Client: The target is a PilZ domain-containing protein from Sphingomonadales.

Target sequence: MQPRSRHRITVDIPVVVTTVLDSMEGTIVDLSEGGAQVAGCGLPVRSQCQIDYEGHVVFGTVQWSEEDRMGIRFPYELADGPLFDRLEIARAARLTPTALQPRTLGARPAGGFGRRFG

Starting minibinder: YDERGIRRAAERGDVEAYEELKRDFEELKREARRLAKSEASRRRLERMVANYDEALRRFKELLREFQ

This is the structural model for those sequences.
Amino acid sequence: MQPRSRHRITVDIPVVVTTVLDSMEGTIVDLSEGGAQVAGCGLPVRSQCQIDYEGHVVFGTVQWSEEDRMGIRFPYELADGPLFDRLEIARAARLTPTALQPRTLGARPAGGFGRRFG
Amino acid sequence: YDERGIRRAAERGDVEAYEELKRDFEELKREARRLAKSEASRRRLERMVANYDEALRRFKELLREFQ
């Protein structure tokens, strides 16, 4: 019997990411019990970091890194603490879809002439 | 740190998670030896080290308890 996969949920949680070199601000934009995507900073792949949210620490390792965002894996699943609480709140909000309304679903033109400037 | 997360991993006998966290701590210590330059950096590093050390100690305890 395998555990159910962890659903990543879109969030907007400002955090501090601390490494041996520096502490830097970032924003978690995607979160699950097993990992997070952080925007606003980037670190080399395999860097060790600690994510600080409301004085509580989550260990992480950079799995992938791009210009201004990175994917973080946790060595064990979140189950407690302020970041886990935010994850649970965000999941509850997604299960009540009245709070989630797509204002624009980006329909691409079928014409295929490329992008317009105006 | 997330103590309940550690407990659940230990209940599953997840020695790999423990070894990974331990490896991450050893790498942190190596980098710290090279890079600590200021008093503020030193305090930040001391907190990082303490967090890893406490988590690893607890994880090891729980793995032993559930084996």
């Amino acid at each position: 019997m395998q555990p159910r996969s962890r659903h990543r949920i879109t969030v907007d949680i400002p955090v501090v990411v601390t490494t041996v070199l520096d502490s830097m601000e970032g924003t978690i934009v995607d979160l699950s019990e097993g990992g997070a995507q952080v925007a606003g900073c980037g670190l080399p792949v395999r860097s060790q970091c600690q994510i600080d949210y409301e004085g509580h620490v989550v260990f992480g390792t950079v799995q992938w890194s791009e210009e201004d965002r990175m994917g973080i894996r946790f060595p064990y699943e979140l189950a407690d603490g302020p970041l886990f609480d935010r994850l649970e709140i965000a999941r509850a909000a997604r299960l009540t879809p009245t709070a989630l309304q797509p204002r624009t679903l980006g329909a691409r033109p079928a014409g295929g002439f490329g992008r317009r400037f105006g | 740190y997330d103590e309940r997360g550690i407990r659940r991993a230990a209940e599953r006998g997840d020695v790999e998670a423990y070894e990974e966290l331990k490896r991450d701590f050893e790498e942190l210590k190596r980098e710290a030896r090279r890079l600590a330059k200021s008093e503020a950096s030193r305090r930040r590093l001391e907190r990082m080290v303490a967090n890893y050390d406490e988590a690893l100690r607890r994880f090891k305890e729980l793995l032993r308890e559930f084996q």

All structures and binding outcomes here are computed predictions, not measurements.

In the first trial, how does the binder fare with isoleucine in place of Leu21 and tyrosine in place of Met48?

Consultant: It ranks lower than the start. Ile21 keeps target Pro75 but trades target Phe59 for Tyr76. Tyr48 retains methionine's contacts with target Thr18, Thr19 and Gln50 and adds a hydrogen bond to the target's Gln48 backbone. Losses elsewhere, including binder Asp24's hydrogen bond to target Thr61, may outweigh that gain.

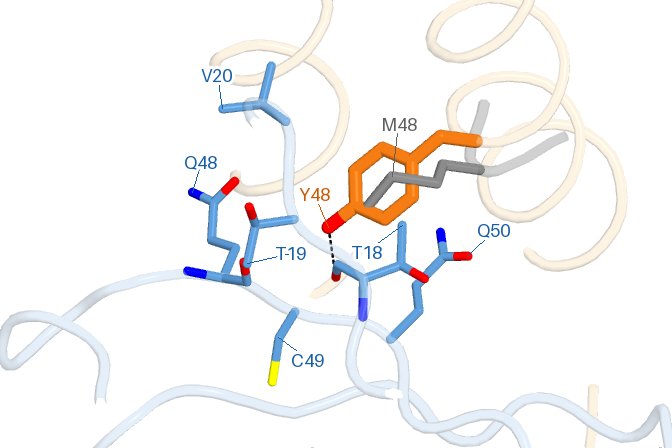
Tyrosine in place of Met48 near target Thr18, Thr19 and Gln50, with the old side chain gray, the new orange and target residues blue. The close-ups each come from a single predicted structure, whose polar contacts are dashed; some don't hold up in repeat predictions, and the text doesn't count them.

Client: Back on the starting binder, what about tyrosine in place of Leu21?

Consultant: Predicted binding is far weaker, with no reliable placement on the target. Leucine nestles against target Phe59 and Pro75, where a larger ring with a polar tip probably fits poorly.

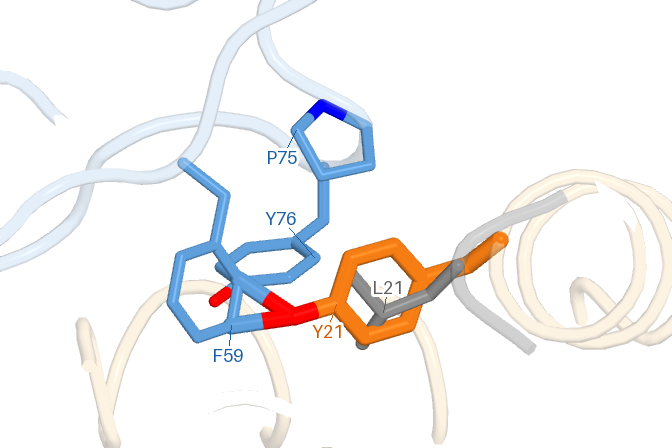
Tyrosine in place of binder Leu21, near target Phe59, Pro75 and Tyr76.

Client: And aspartate in place of Glu20, with isoleucine in place of Leu21?

Consultant: That ranks about level with the start, which remains the best design so far. The shorter Asp20 loses the salt bridge to target Arg73, and Ile21 again shifts toward target Tyr76. The bridge seems dispensable here, and Tyr48 becomes the likelier cost in the first trial.

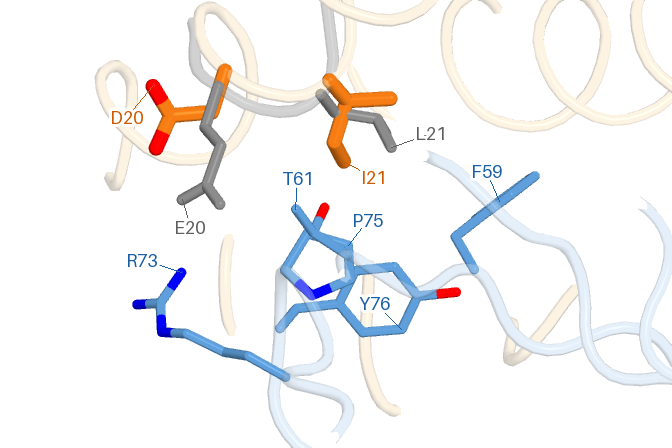
Aspartate and isoleucine in place of binder Glu20 and Leu21, near target Arg73 and Pro75.

Client: What does serine in place of Met48 do?

Consultant: It ranks far lower, and no convincing complex emerges. Methionine lies along target Thr18, Thr19 and Gln50, a surface that small, polar serine probably cannot cover.

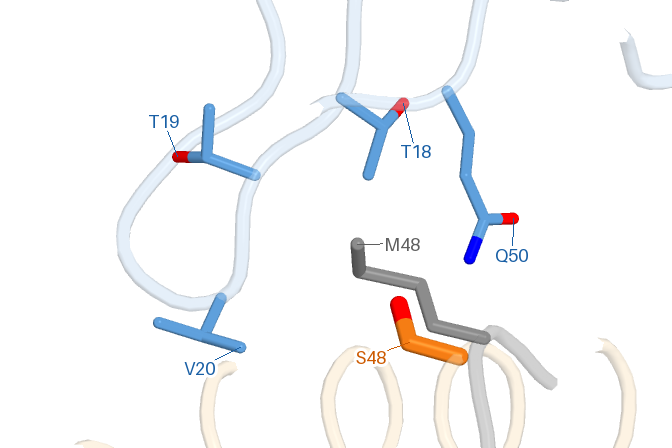
Serine in place of Met48, near target Thr18, Thr19 and Gln50.

Client: How about glycine in place of the binder's Leu21?

Consultant: Predicted binding is much weaker, and the binder's position is uncertain. Glycine leaves no side chain to meet target Phe59 and Pro75, and its flexibility may also loosen the second helix.

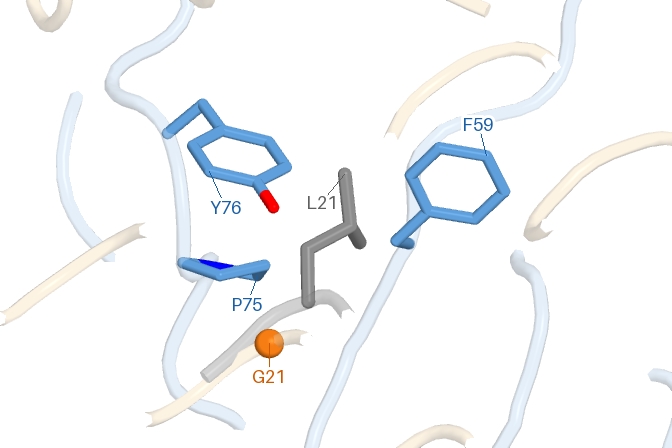
Glycine in place of binder Leu21, near target Phe59 and Pro75.

Client: Asparagine in place of Arg44, plus phenylalanine in place of Ala55?

Consultant: The pair ranks lower. Arg44 hydrogen-bonds to the target's Leu21 backbone, whereas Asn44 bonds to target Ser23 and the Thr19 backbone. Phe55 keeps target Phe59 and also reaches Tyr76. However, binder Leu21 leaves target Phe59, and binder Leu35 leaves target Leu21, so the new contacts may come at the second helix's expense.

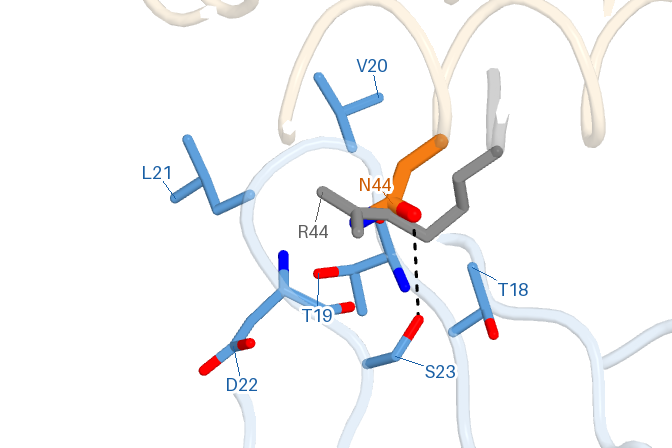
Asparagine in place of Arg44, near target Thr19, Leu21 and Ser23.

Client: What happens with threonine in place of Asn51?

Consultant: Predicted binding is essentially unchanged, so the start stays. Threonine still rests against target Phe59 but lacks asparagine's hydrogen bond to target Gln50, suggesting that bond contributes little.

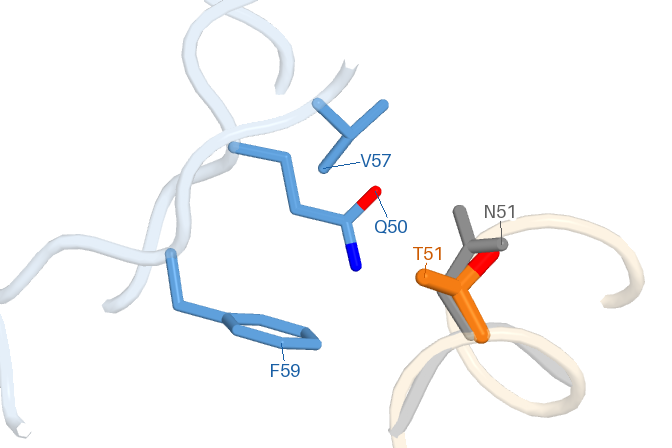
Threonine in place of Asn51 near target Gln50 and Phe59, with the old binder overlaid on the new pose.

Client: And isoleucine in place of Leu21 with methionine in place of Arg44?

Consultant: This variant ranks far lower and has no dependable pose. Arginine lies against target Thr18 and Asp22, and methionine lacks its charge and hydrogen-bond donors. Since Ile21 is tolerated alongside Asp20, suspicion falls on Met44, though no trial isolates it.

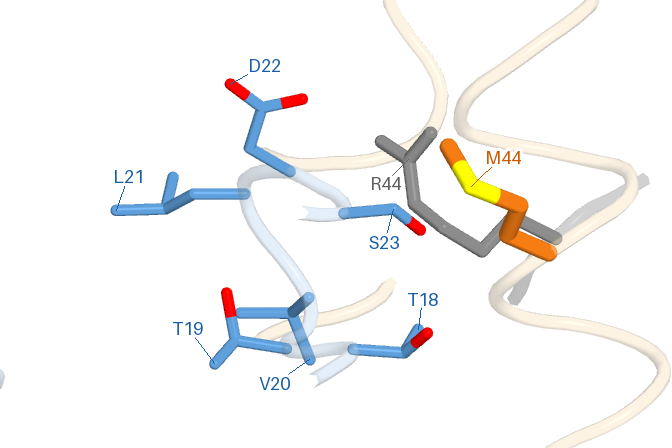
Methionine in place of Arg44, overlaid on the earlier pose near target Thr18, Leu21 and Asp22.

Client: What about methionine in place of Tyr1 and glutamine in place of Ser41?

Consultant: Together they rank higher, giving the best design so far. Tyr1 sits against target Phe59, while Met1 only grazes target Val57. Ser41 has no lasting contact, while the longer Gln41 brushes target Val20 and Leu21. Such faint contacts don't explain the gain or show which mutation matters.

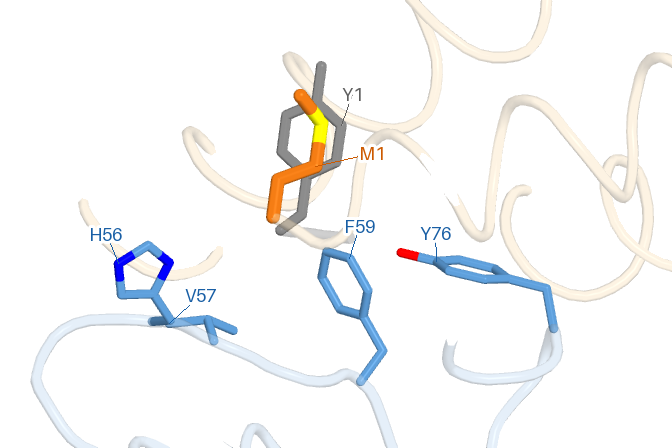
Methionine in place of Tyr1, near target Val57 and Phe59.

Client: Carrying both forward, what of methionine in place of Ile6 and tryptophan in place of the binder's Phe59?

Consultant: Predicted binding is far weaker. Met6 meets target Tyr76 as isoleucine does, and Trp59 presses on that ring where phenylalanine only skims it. Meanwhile, binder Asp2 loses its hydrogen bonds to the target backbone at Ala79 and Asp80. Crowding around Tyr76 may displace the binder's opening loop.

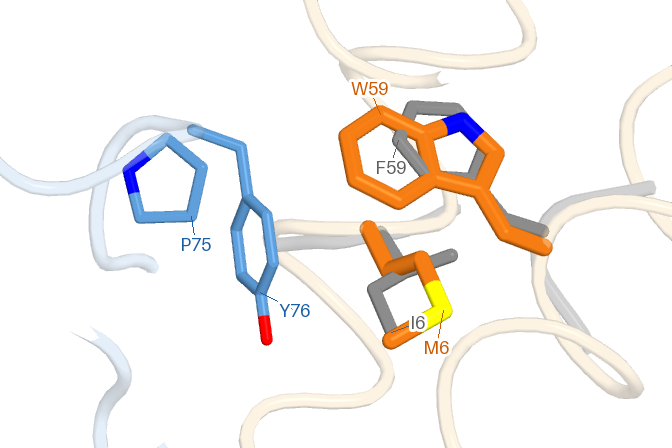
Methionine and tryptophan in place of binder Ile6 and Phe59, near target Pro75 and Tyr76.

Client: Alanine in place of Asp2, with methionine in place of Leu28?

Consultant: That ranks far below the best design so far, without a trustworthy pose. Alanine cannot reproduce aspartate's side-chain hydrogen bonds to the target loop, and Met28 may disturb leucine's fit against target Val20. Either could be responsible.

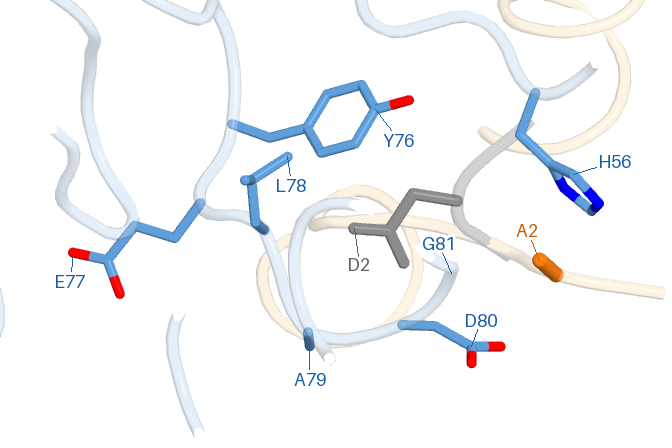
Alanine in place of Asp2, overlaid on the earlier pose near target Ala79 and Asp80.

Client: How does proline in place of the binder's Leu21 fare?

Consultant: It ranks much lower. Proline touches target Tyr76 instead of target Phe59 and Pro75. Lacking a backbone amide hydrogen, it probably also distorts the second helix.

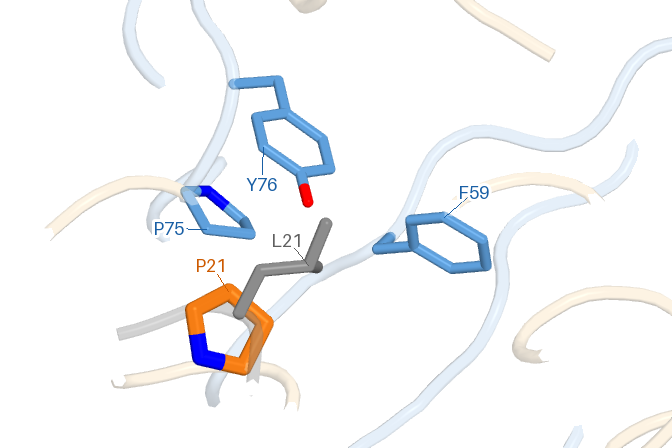
Proline in place of binder Leu21, near target Phe59, Pro75 and Tyr76.

Client: And glycine in place of Tyr52, with glutamate in place of Asp53?

Consultant: Predicted binding weakens sharply. Tyrosine's ring leans on target Phe59, which glycine hardly reaches. Neither acid at binder position 53 holds a target contact, so the missing ring is the likelier cause.

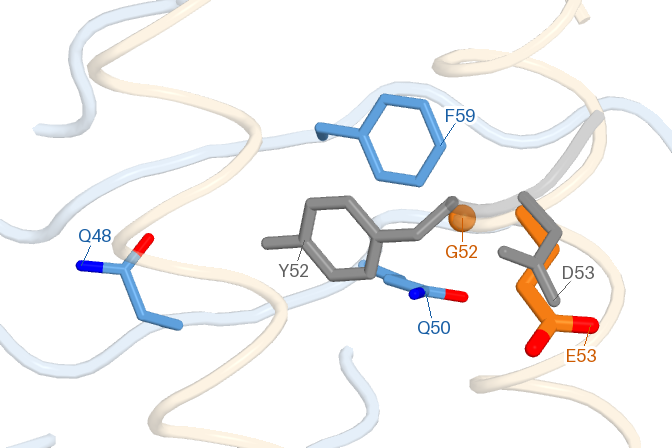
Glycine and glutamate in place of Tyr52 and Asp53, near target Gln50 and Phe59.

Client: Tryptophan in place of Gly5, plus glutamine in place of Met48?

Consultant: The design ranks far lower, and its docking is unresolved. Gly5 skims target Tyr76, Glu77 and Ala79, perhaps leaving no room for tryptophan. Glutamine has about methionine's length but brings a polar amide toward target Thr18, Thr19 and Val20. The effects cannot be separated.

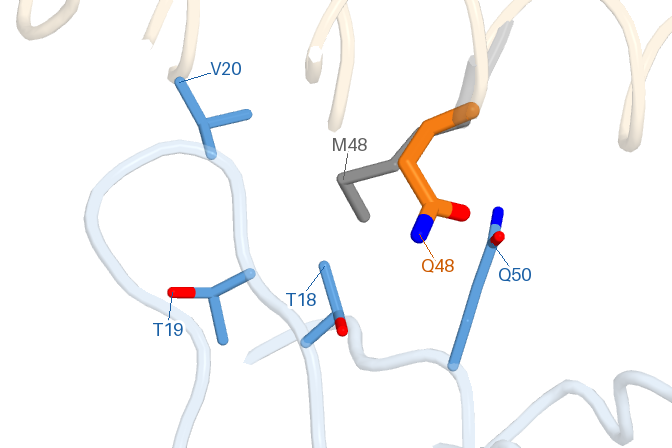
Glutamine in place of Met48, overlaid on the earlier pose near target Thr18, Thr19 and Val20.

Client: What about asparagine in place of Tyr52?

Consultant: Predicted binding is far weaker, with no credible arrangement of the complex. This lone mutation supports the idea that target Phe59 needs a broad partner here, which a small amide cannot supply.

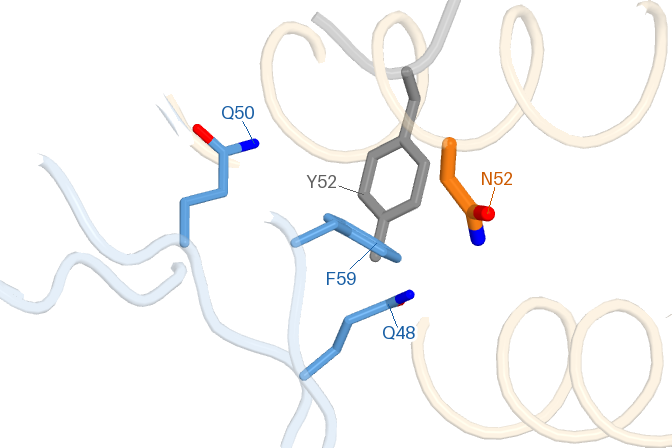
Asparagine in place of Tyr52, near target Gln50 and Phe59.

Client: Proline in place of Glu20, with leucine in place of the binder's Phe59?

Consultant: They rank much lower, and the binder cannot be placed with confidence. Proline forfeits the salt bridge to target Arg73, but so does the tolerated Asp20. Helix distortion is therefore more plausible, or loss of a phenylalanine that only grazes target Tyr76 yet may support the binder's fold.

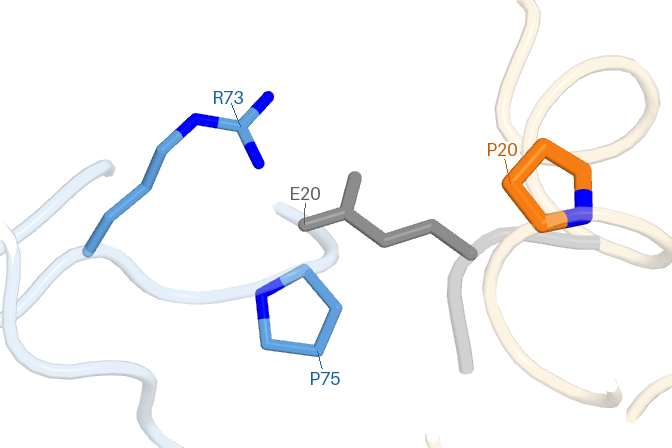
Proline in place of Glu20, overlaid on the earlier pose near target Arg73 and Pro75.

Client: What does asparagine in place of Asp2 do?

Consultant: Predicted binding is stronger, making this the best design so far. Aspartate bonds to the target backbone at Ala79 and Asp80 but holds a negative charge near Asp80's own. Neutral asparagine keeps those bonds and adds the target's Glu77 backbone, while the backbones of binder Glu3 and Arg4 now bond to Asp80. Relieving the repulsion probably lets this segment settle.

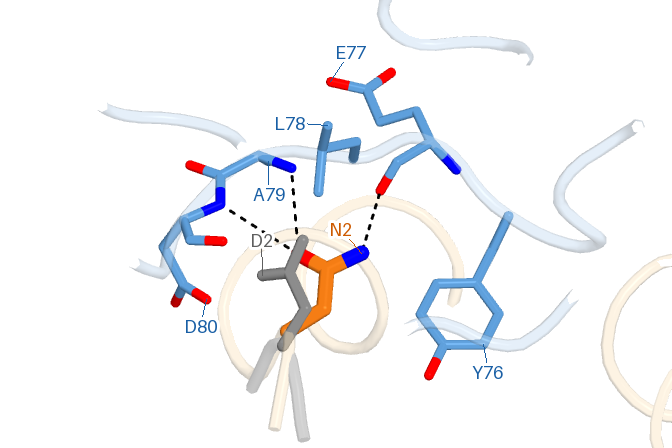
Asparagine in place of Asp2, near target Glu77, Ala79 and Asp80.

Client: Keeping Asn2, how about arginine in place of Leu35?

Consultant: It ranks about the same and isn't carried forward. Both side chains touch target Leu21, arginine's hydrocarbon stem presumably standing in for leucine.

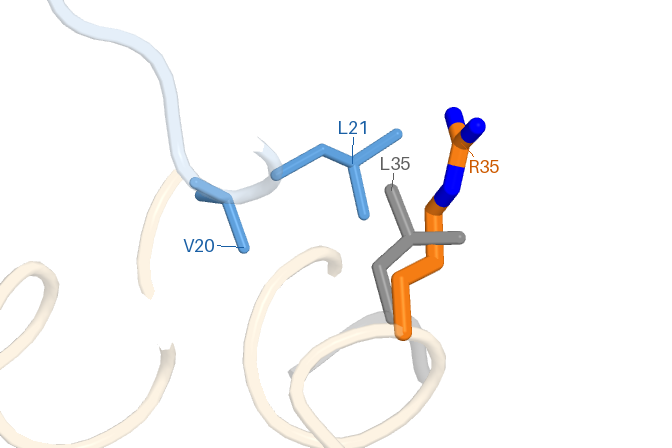
Arginine in place of Leu35, near target Val20 and Leu21.

Client: Which design is best overall?

Consultant: The one with Met1, Asn2 and Gln41: MNERGIRRAAERGDVEAYEELKRDFEELKREARRLAKSEAQRRRLERMVANYDEALRRFKELLREFQ

It ranks far higher than the start. In its confidently predicted interface, Gln41 also hydrogen-bonds to the target's Leu21 backbone.

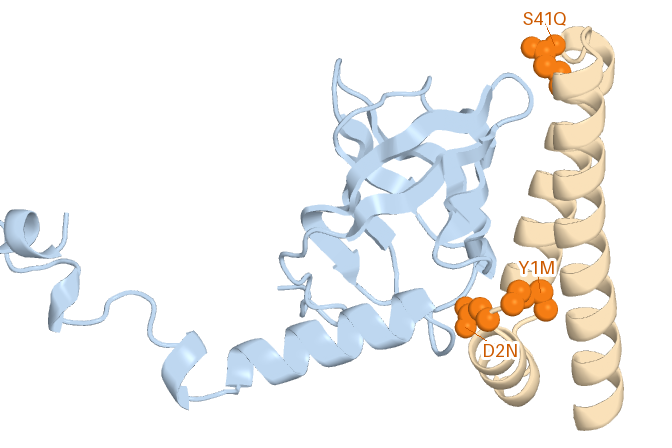
The final complex, with the target pale blue, the binder pale orange and side chains that differ from the start as orange spheres.

Client: So what does this target want from a binder?

Consultant: The predictions favor nonpolar cover for target Phe59 and Pro75, with a leucine-sized side chain at binder position 21 and an aromatic ring at 52. Along target Thr18 to Asp22, they favor methionine at binder position 48 and probably arginine at 44. The target's acidic loop, Glu77 to Asp80, suits a neutral hydrogen-bonding side chain at binder position 2. Met1 and Gln41 are supported only as a pair, and binder positions 20, 35 and 51 allow some variation.

They disfavor negative charge beside target Asp80, small side chains at binder positions 21, 48 and 52, proline in the second helix, and possibly extra bulk around target Tyr76.